# Designing a minibinder for a Campylobacterales receiver domain protein

The target was a cyclic-phosphate processing receiver domain-containing protein from Campylobacterales, possibly a single domain of the full protein.

Target sequence: MRCMEWKLYLDDIRTPKDPTFVISRTVKDAQNLILTCGVPMFISFDHDLGMDNTLKVHPSGYDFAKWLVEMDMDGIISIPKNFTFIVHSANPVGAENIRIYLHTYMEFKYNEVKAQ

The site was a largely helical surface ending in a loop, and the starting design was a 70-residue minibinder that faced it with its second and third helices.

Starting design: DEELFKDFREKFREAIDKGASPKEAQRLFMEFVDEFLKQRDDDDDDEDFELLLEMNEEFAELYEELKRRR

Modelled complex:
Amino acid sequence: MRCMEWKLYLDDIRTPKDPTFVISRTVKDAQNLILTCGVPMFISFDHDLGMDNTLKVHPSGYDFAKWLVEMDMDGIISIPKNFTFIVHSANPVGAENIRIYLHTYMEFKYNEVKAQ
Amino acid sequence: DEELFKDFREKFREAIDKGASPKEAQRLFMEFVDEFLKQRDDDDDDEDFELLLEMNEEFAELYEELKRRR
Repeated sequence: MRCMEWKLYLDDIRTPKDPTFVISRTVKDAQNLILTCGVPMFISFDHDLGMDNTLKVHPSGYDFAKWLVEMDMDGIISIPKNFTFIVHSANPVGAENIRIYLHTYMEFKYNEVKAQ
Repeated sequence: DEELFKDFREKFREAIDKGASPKEAQRLFMEFVDEFLKQRDDDDDDEDFELLLEMNEEFAELYEELKRRR
């Protein structure tokens, strides 16, 4: 691991009060950081990340969660065992989908490793 | 919901019979989770999460059993 331990705040507009967060305004930016520096130990997710200048909706925090899982399953990135997250989105359905998807993956991944 | 689970059980068993690796089985389960979340009713979030945890445990046990029989 070449980068220091770090924390990611994914939000298209808001800025956290904690200045130690690295902020990404889109999923693409978050993906690029992770591919360069490794997976952060903590992520605070928003779900709705706005639209681009052509009025196309940006990929959501849920899309980002799926990408994390896919990349971890393929061995391209490695989610640390001490990884934790919260969802700060006001979108209740989107927030719960992120929580369920990631929590389920972390439970299944741990069980499969143990089962080998 | 019952139809989705039945379809997944069939797909999961078929994949294991064809020699799916632990990673391939895990990917199939996570694809199922994605489909489940897209179709689920917003009213029952807590029940949905607990159901997925039960399914996760059941499929982990099934995978181990099928692996041993190989």

On the target, one helical stretch supplied Tyr62, Lys66, Met73 and Asp74, another ran from Val93 to Lys109, and the loop included Asn111 to Lys114. Every structure and every verdict on binding here came from computation, not measurement.

Each candidate carried three substitutions and was compared with the template, the best design so far, which at first was the starting design. Substituted residues always belong to the binder, and the partners they touch belong to the target.

## The second helix and its neighbours

The first candidate changed Leu37 to Phe, Asp43 to Gly and Asn56 to Glu. Leu37 had rested against target Tyr62, Asn97, Ile100 and Tyr101, Asn56 had touched Phe108, and Asp43 had no steady partner. The modelled interface deteriorated. Phe37 kept all four partners, but Glu56 left Phe108 and lay near target Glu107, so repulsion between the two acids may have contributed.

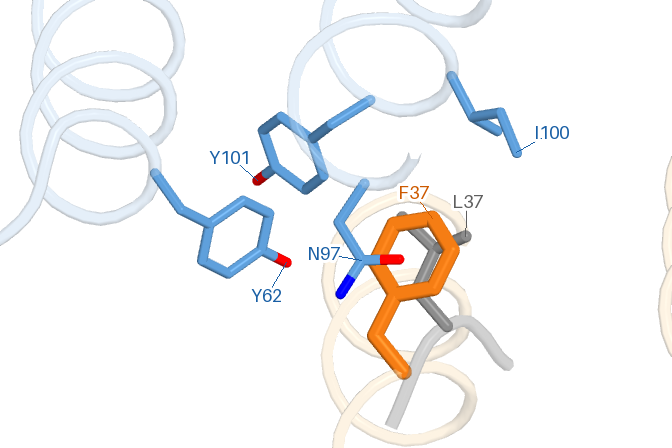
Leu37 to Phe beside target Tyr62, Asn97, Ile100 and Tyr101, with the old side chain gray, the new one orange and target residues blue, as in all close-ups. These views use one predicted model apiece and draw its polar contacts as dashes; the text follows the consensus of the predictions, so the two can differ.

Next came Pro22 to Glu, Met30 to Arg and Leu37 to Tyr. Pro22 had touched target Glu112, Met30 lay against Tyr101 and Tyr105, and Leu37 had its same four partners. This candidate was predicted to bind far more weakly and could not be placed reliably. Putting a charge or a hydroxyl into largely nonpolar contacts can be costly, although no single cause could be identified.

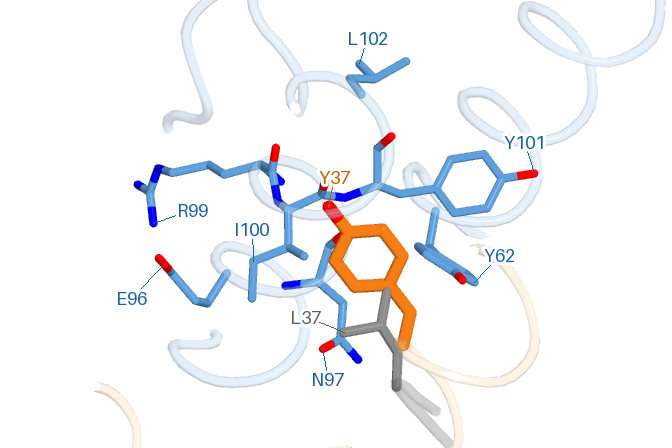
Leu37 to Tyr, laid onto the template's pose, near target Tyr62, Asn97, Ile100 and Tyr101.

Gln26 to Arg was combined with Leu52 to Asn and Glu64 to Phe. Gln26 had contacted target Met73, Tyr105 and Phe108, Leu52 had grazed Ile100 and Thr104, and Glu64 had touched Ala115. Predicted binding weakened. Arg26 added a salt bridge to Glu112, Asn52 hydrogen-bonded to Thr104, and Phe64 stayed on Ala115. However, binder Phe49 lost Ile100 and binder Asp48 approached the like-charged Glu96, which perhaps outweighed the new polar bonds.

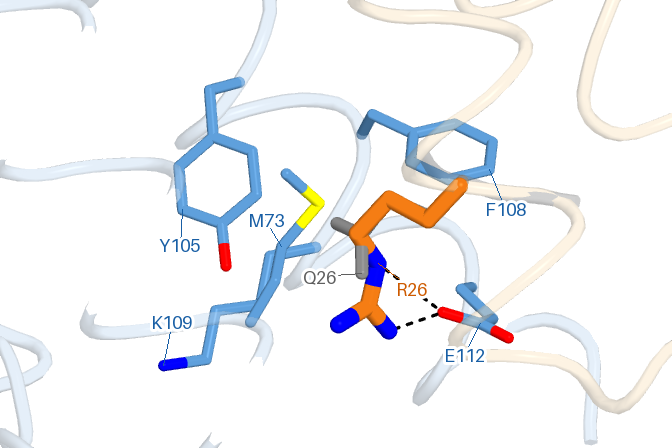
Gln26 to Arg among target Met73, Tyr105, Phe108, Lys109 and Glu112.

Another candidate took Arg27 to His, Met30 to Tyr and Val33 to Phe. Arg27 had touched target Met73 and formed a salt bridge with Asp74, while Met30 and Val33 shared Tyr101. The modelled interface deteriorated sharply, leaving no trustworthy pose. Two large rings one helical turn apart may have crowded the target's tyrosines, and histidine would be a poor replacement in the salt bridge.

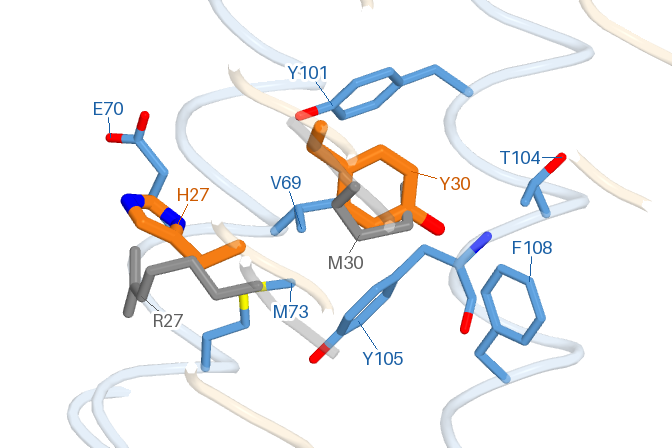
Met30 to Tyr and Arg27 to His, with target Val69, Met73, Tyr101 and Tyr105.

Lys23 to Ile, Gln26 to Arg and Met30 to Ile followed. Lys23 had only brushed target Met73 and Glu112, while Gln26 and Met30 both lay on Tyr105. The candidate was predicted to bind more weakly. Ile23 still brushed Met73, Ile30 added Val69 and Met73, and Arg26 again paired with Glu112. The contacts did not explain the decline, though both Arg26 candidates had now fallen short, hinting that this spot suited a charge poorly.

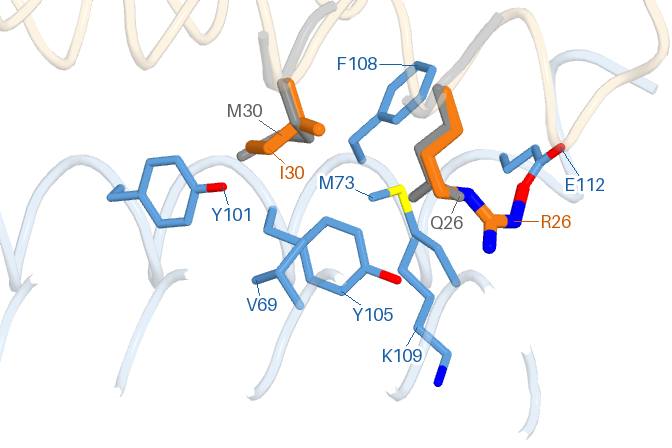
Gln26 to Arg and Met30 to Ile, with target Val69, Met73, Tyr101, Tyr105, Phe108 and Glu112.

The template then received Phe29 to Tyr, Leu37 to Phe and Asn56 to Lys. Phe29 had leaned on target Thr104 and Phe108, Leu37 on the patch around Tyr62, and Asn56 on Phe108. The result was a deterioration in the modelled interface. Both new rings kept their predecessors' partners, and Lys56 gained a salt bridge to Glu107, while binder Arg40 lost its hydrogen bond to Asn97. Neither charge at position 56 had accompanied a gain, so simple electrostatics seemed an incomplete explanation.

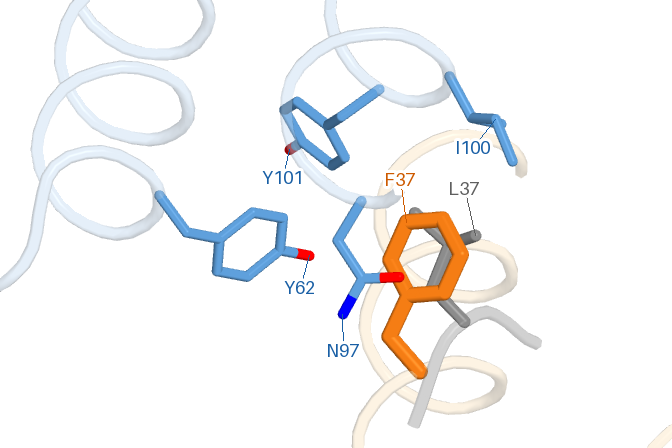
Leu37 to Phe against target Tyr62, Asn97, Ile100 and Tyr101.

## The connecting loop and nearby helical positions

Arg40 to Ser, Asp42 to Ile and Phe49 to Lys were tried together. Arg40 had hydrogen-bonded to target Asn97, Asp42 had touched Val93, and Phe49 had covered Ile100 and His103. The modelled interface was essentially unchanged, and the template stayed. Ser40 and Ile42 had no steady partners, and Lys49 just reached Glu96. The original contacts were probably dispensable, or were offset by new ones, such as binder Phe59 on Phe108.

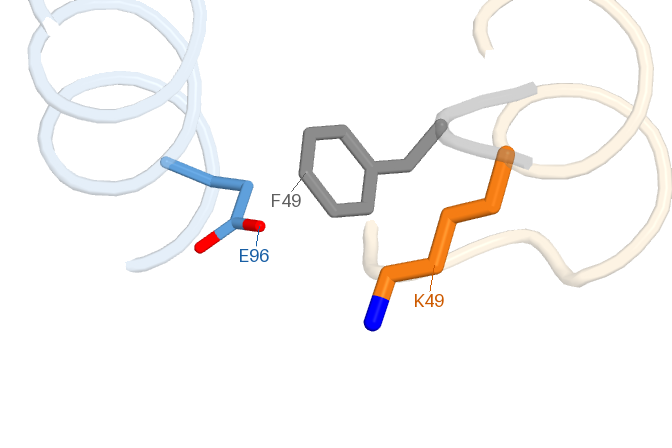
Phe49 to Lys near target Glu96, with the old binder laid onto the new pose.

The next set was Phe29 to Tyr, Leu37 to Tyr and Lys67 to Tyr. Phe29 had contacted target Thr104 and Phe108, Leu37 the Tyr62 patch, and Lys67 only the edge of Gln116. Predicted binding became much weaker, and no dependable pose emerged. Both Tyr37 candidates had now lost their pose, whereas both Phe37 candidates had kept one, suggesting that the extra hydroxyl fitted badly.

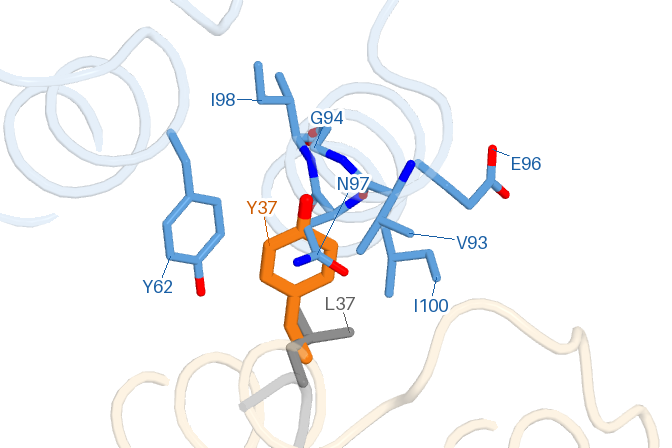
Leu37 to Tyr, laid onto the template's pose, near target Tyr62, Val93, Asn97 and Ile100.

Arg27 to His returned with Leu37 to Met and Phe49 to Gly. The old residues had provided, respectively, the salt bridge to target Asp74, packing in the Tyr62 patch, and contact with Ile100 and His103. The modelled interface deteriorated greatly. His27 offered Asp74 only a hydrogen bond, Met37 lost Tyr101, and Gly49 touched nothing steadily. Since losing Phe49 had been tolerated before, likelier causes were the weakened contacts at 27 and 37 or glycine's tendency to loosen a helix.

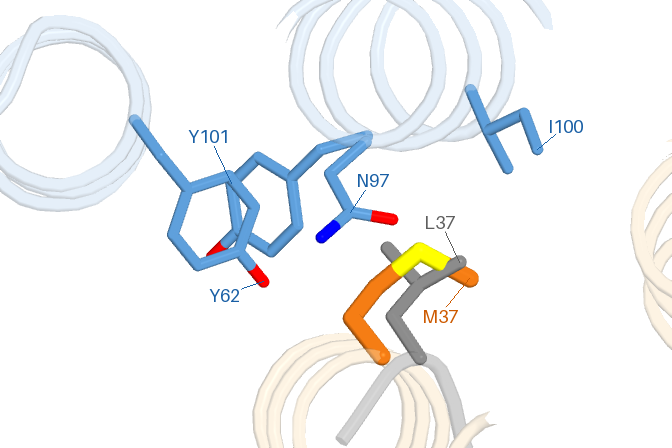
Leu37 to Met beside target Tyr62, Asn97, Ile100 and Tyr101.

## Around target Phe108 and the loop beyond it

Pro22 to Ser, Gln26 to Leu and Lys67 to Arg made up the following candidate. Pro22 had touched target Glu112, Gln26 had lain across Met73, Tyr105 and Phe108, and Lys67 had skimmed Gln116. It was predicted to bind more tightly and became the template. The pose shifted, bringing binder Phe59 and Ala60 onto Phe108. Ser22 and Arg67 had no steady partners, while Leu26 packed against Tyr105 and Phe108. A nonpolar side chain plausibly suited those rings better than an amide, although that substitution was not tested alone.

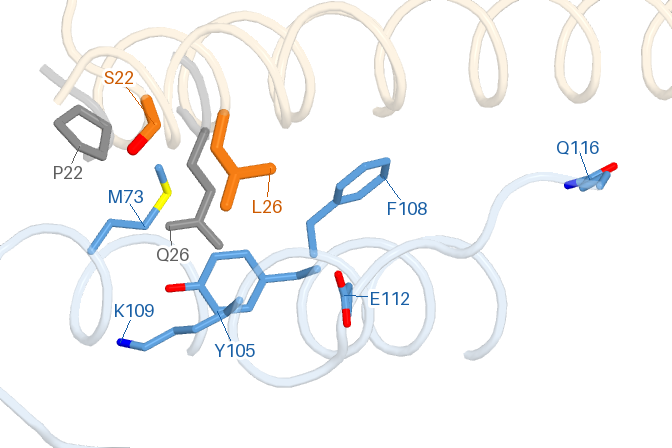
Gln26 to Leu and Pro22 to Ser, with target Met73, Tyr105, Phe108 and Glu112.

On this template, Val33 to Leu was joined by Tyr63 to Phe and Glu64 to Tyr. Val33 had scarcely reached target Ile100, Tyr101 and Thr104, Tyr63 had rested on Phe108, and Glu64 had grazed Glu112 and Val113. The modelled interface improved, and all three were carried forward. Leu33 now packed against the residues valine had only approached, and Phe63 kept Phe108. Tyr64 spread over Phe108 and Asn111 through Lys114, while binder Arg67 gained hydrogen bonds to the backbone of Phe108 and Asn111. Filling two loosely packed spots probably helped.

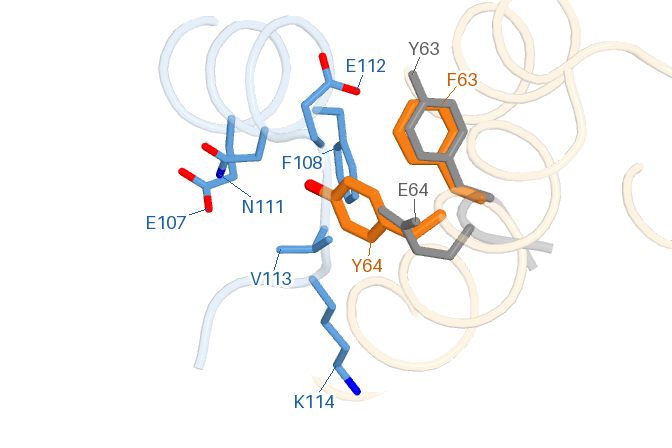
Glu64 to Tyr and Tyr63 to Phe, with target Phe108 and Asn111 through Lys114.

Then came Glu57 to Tyr, Phe59 to Trp and Phe63 to Tyr. Glu57 had formed a salt bridge with target Lys114, and both phenylalanines had contacted Phe108. Much weaker binding was predicted. Trp59 and Tyr63 stayed on Phe108, but Tyr57 found no steady partner, and binder Tyr64 and Arg67 both lost Asn111. The missing salt bridge and the bulkier rings may have loosened the hold on the loop.

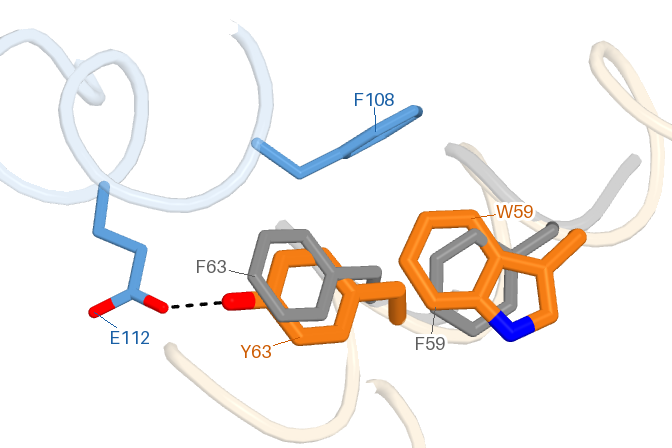
Phe63 to Tyr and Phe59 to Trp, with target Phe108 and Glu112.

## Across both binder helices

Phe29 to Tyr and Leu37 to Phe reappeared, this time with Phe49 to Met. Phe29 had touched target Thr104 and Phe108, Leu37 the Tyr62 patch, and Phe49 Ile100. Tighter binding was predicted, making this the new template. Tyr29 and Phe37 kept the same partners and Met49 only brushed Ile100, so the contacts gave no clear reason. The same pair of rings had been in a weaker candidate with Lys56 on the earlier template, a reminder that a substitution is judged together with its surroundings.

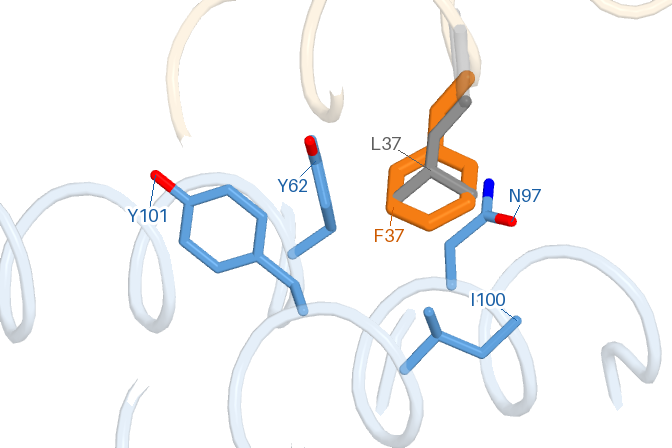
Leu37 to Phe amid target Tyr62, Asn97, Ile100 and Tyr101.

Met30 to Leu, Glu57 to Asp and Ala60 to Pro came next. Met30 had spanned target Tyr101 and Tyr105, Glu57 had paired with Lys114, and Ala60 had sat against Phe108 and Lys114. The modelled interface deteriorated markedly. Leu30 kept only Tyr101, and neither Asp57 nor Pro60 held a steady contact. Aspartate was probably too short for the salt bridge, and proline, lacking a backbone amide hydrogen, may have distorted the helix.

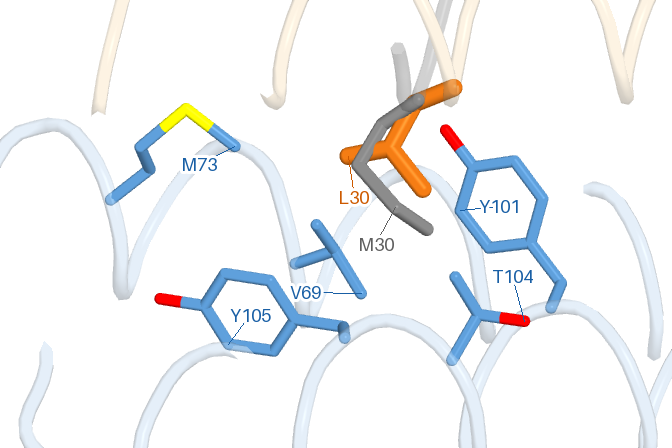
Met30 to Leu near target Val69, Met73, Tyr101, Thr104 and Tyr105.

A further candidate changed Asp41 to Ala, Asp43 to Gly and Ala60 to Arg. Neither aspartate had a steady partner, whereas Ala60 had touched target Phe108 and Lys114. It was predicted to bind more weakly. The two loop positions remained out of contact, and Arg60 kept only Phe108. Binder Glu57 lost its salt bridge to Lys114, possibly because a long, positive neighbour disturbed that lysine.

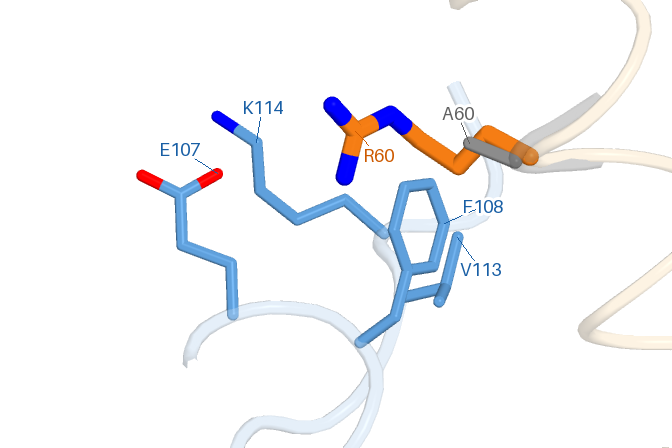
Ala60 to Arg, with target Glu107, Phe108, Val113 and Lys114.

Leu26 to Phe was combined with Arg27 to Glu and Tyr64 to Gln. Leu26 had packed on target Tyr105 and Phe108, Arg27 had paired with Asp74, and Tyr64 had covered the loop while hydrogen-bonding to the backbone of Glu107. Predicted binding weakened greatly. Phe26 kept both partners, but Glu27 placed a negative charge beside Asp74, Gln64 barely reached the loop, and binder Glu57 lost Lys114. Repulsion and lost packing probably both contributed.

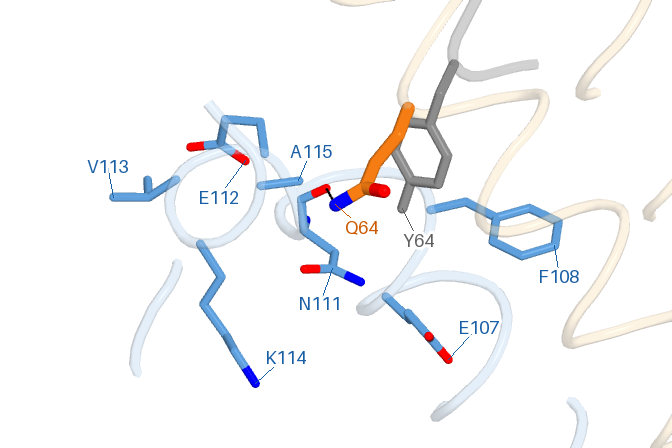
Tyr64 to Gln, with target Glu107, Phe108 and Asn111 through Ala115.

## The interface as a whole

The best design was the template completed by Tyr29, Phe37 and Met49, which also retained Ser22, Leu26, Leu33, Phe63, Tyr64 and Arg67. It was predicted to bind far more tightly than the starting design, with a confidently modelled interface.

Final design: DEELFKDFREKFREAIDKGASSKEALRLYMEFLDEFFKQRDDDDDDEDMELLLEMNEEFAELFYELRRRR

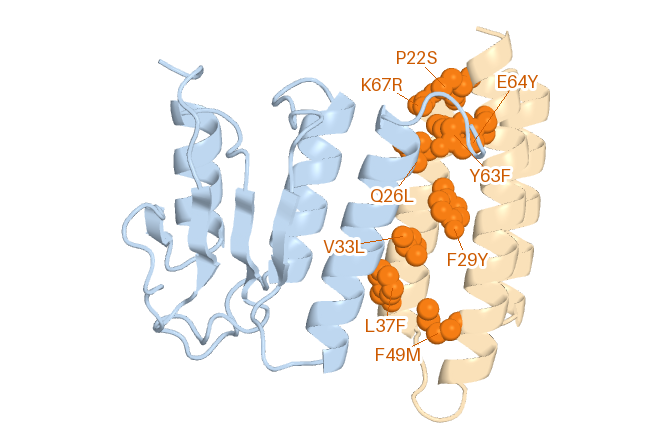
The final complex, with the target pale blue, the binder pale orange and side chains that differ from the start as orange spheres.

The predictions favored a continuous, mostly hydrophobic face on the binder's second helix: Leu26 on target Tyr105 and Phe108, an aromatic ring at 29 on Thr104 and Phe108, flexible Met30 across Tyr101 and Tyr105, Leu33 on Ile100, Tyr101 and Thr104, and Phe37 in the Tyr62 patch. On the third helix they favored surrounding target Phe108 with neutral Asn56, Phe59, small Ala60 and Phe63, with Tyr64 lying along the loop and Arg67 bonding to the target backbone.

Complementary charges bordered this core: binder Arg27 with target Asp74, binder Asp34 with target Lys66, and binder Glu57 with target Lys114. Binder positions 40, 42 and 49 seemed to matter less.

Because substitutions came in groups, the cautions remained inferences. The predictions argued against charges at binder positions 26, 30 and 56, replacing Met30, tyrosine at 37, a long side chain at 60, and glycine or proline within the third helix. They also disfavored giving up the salt bridges at 27 and 57 or the broad ring at 64.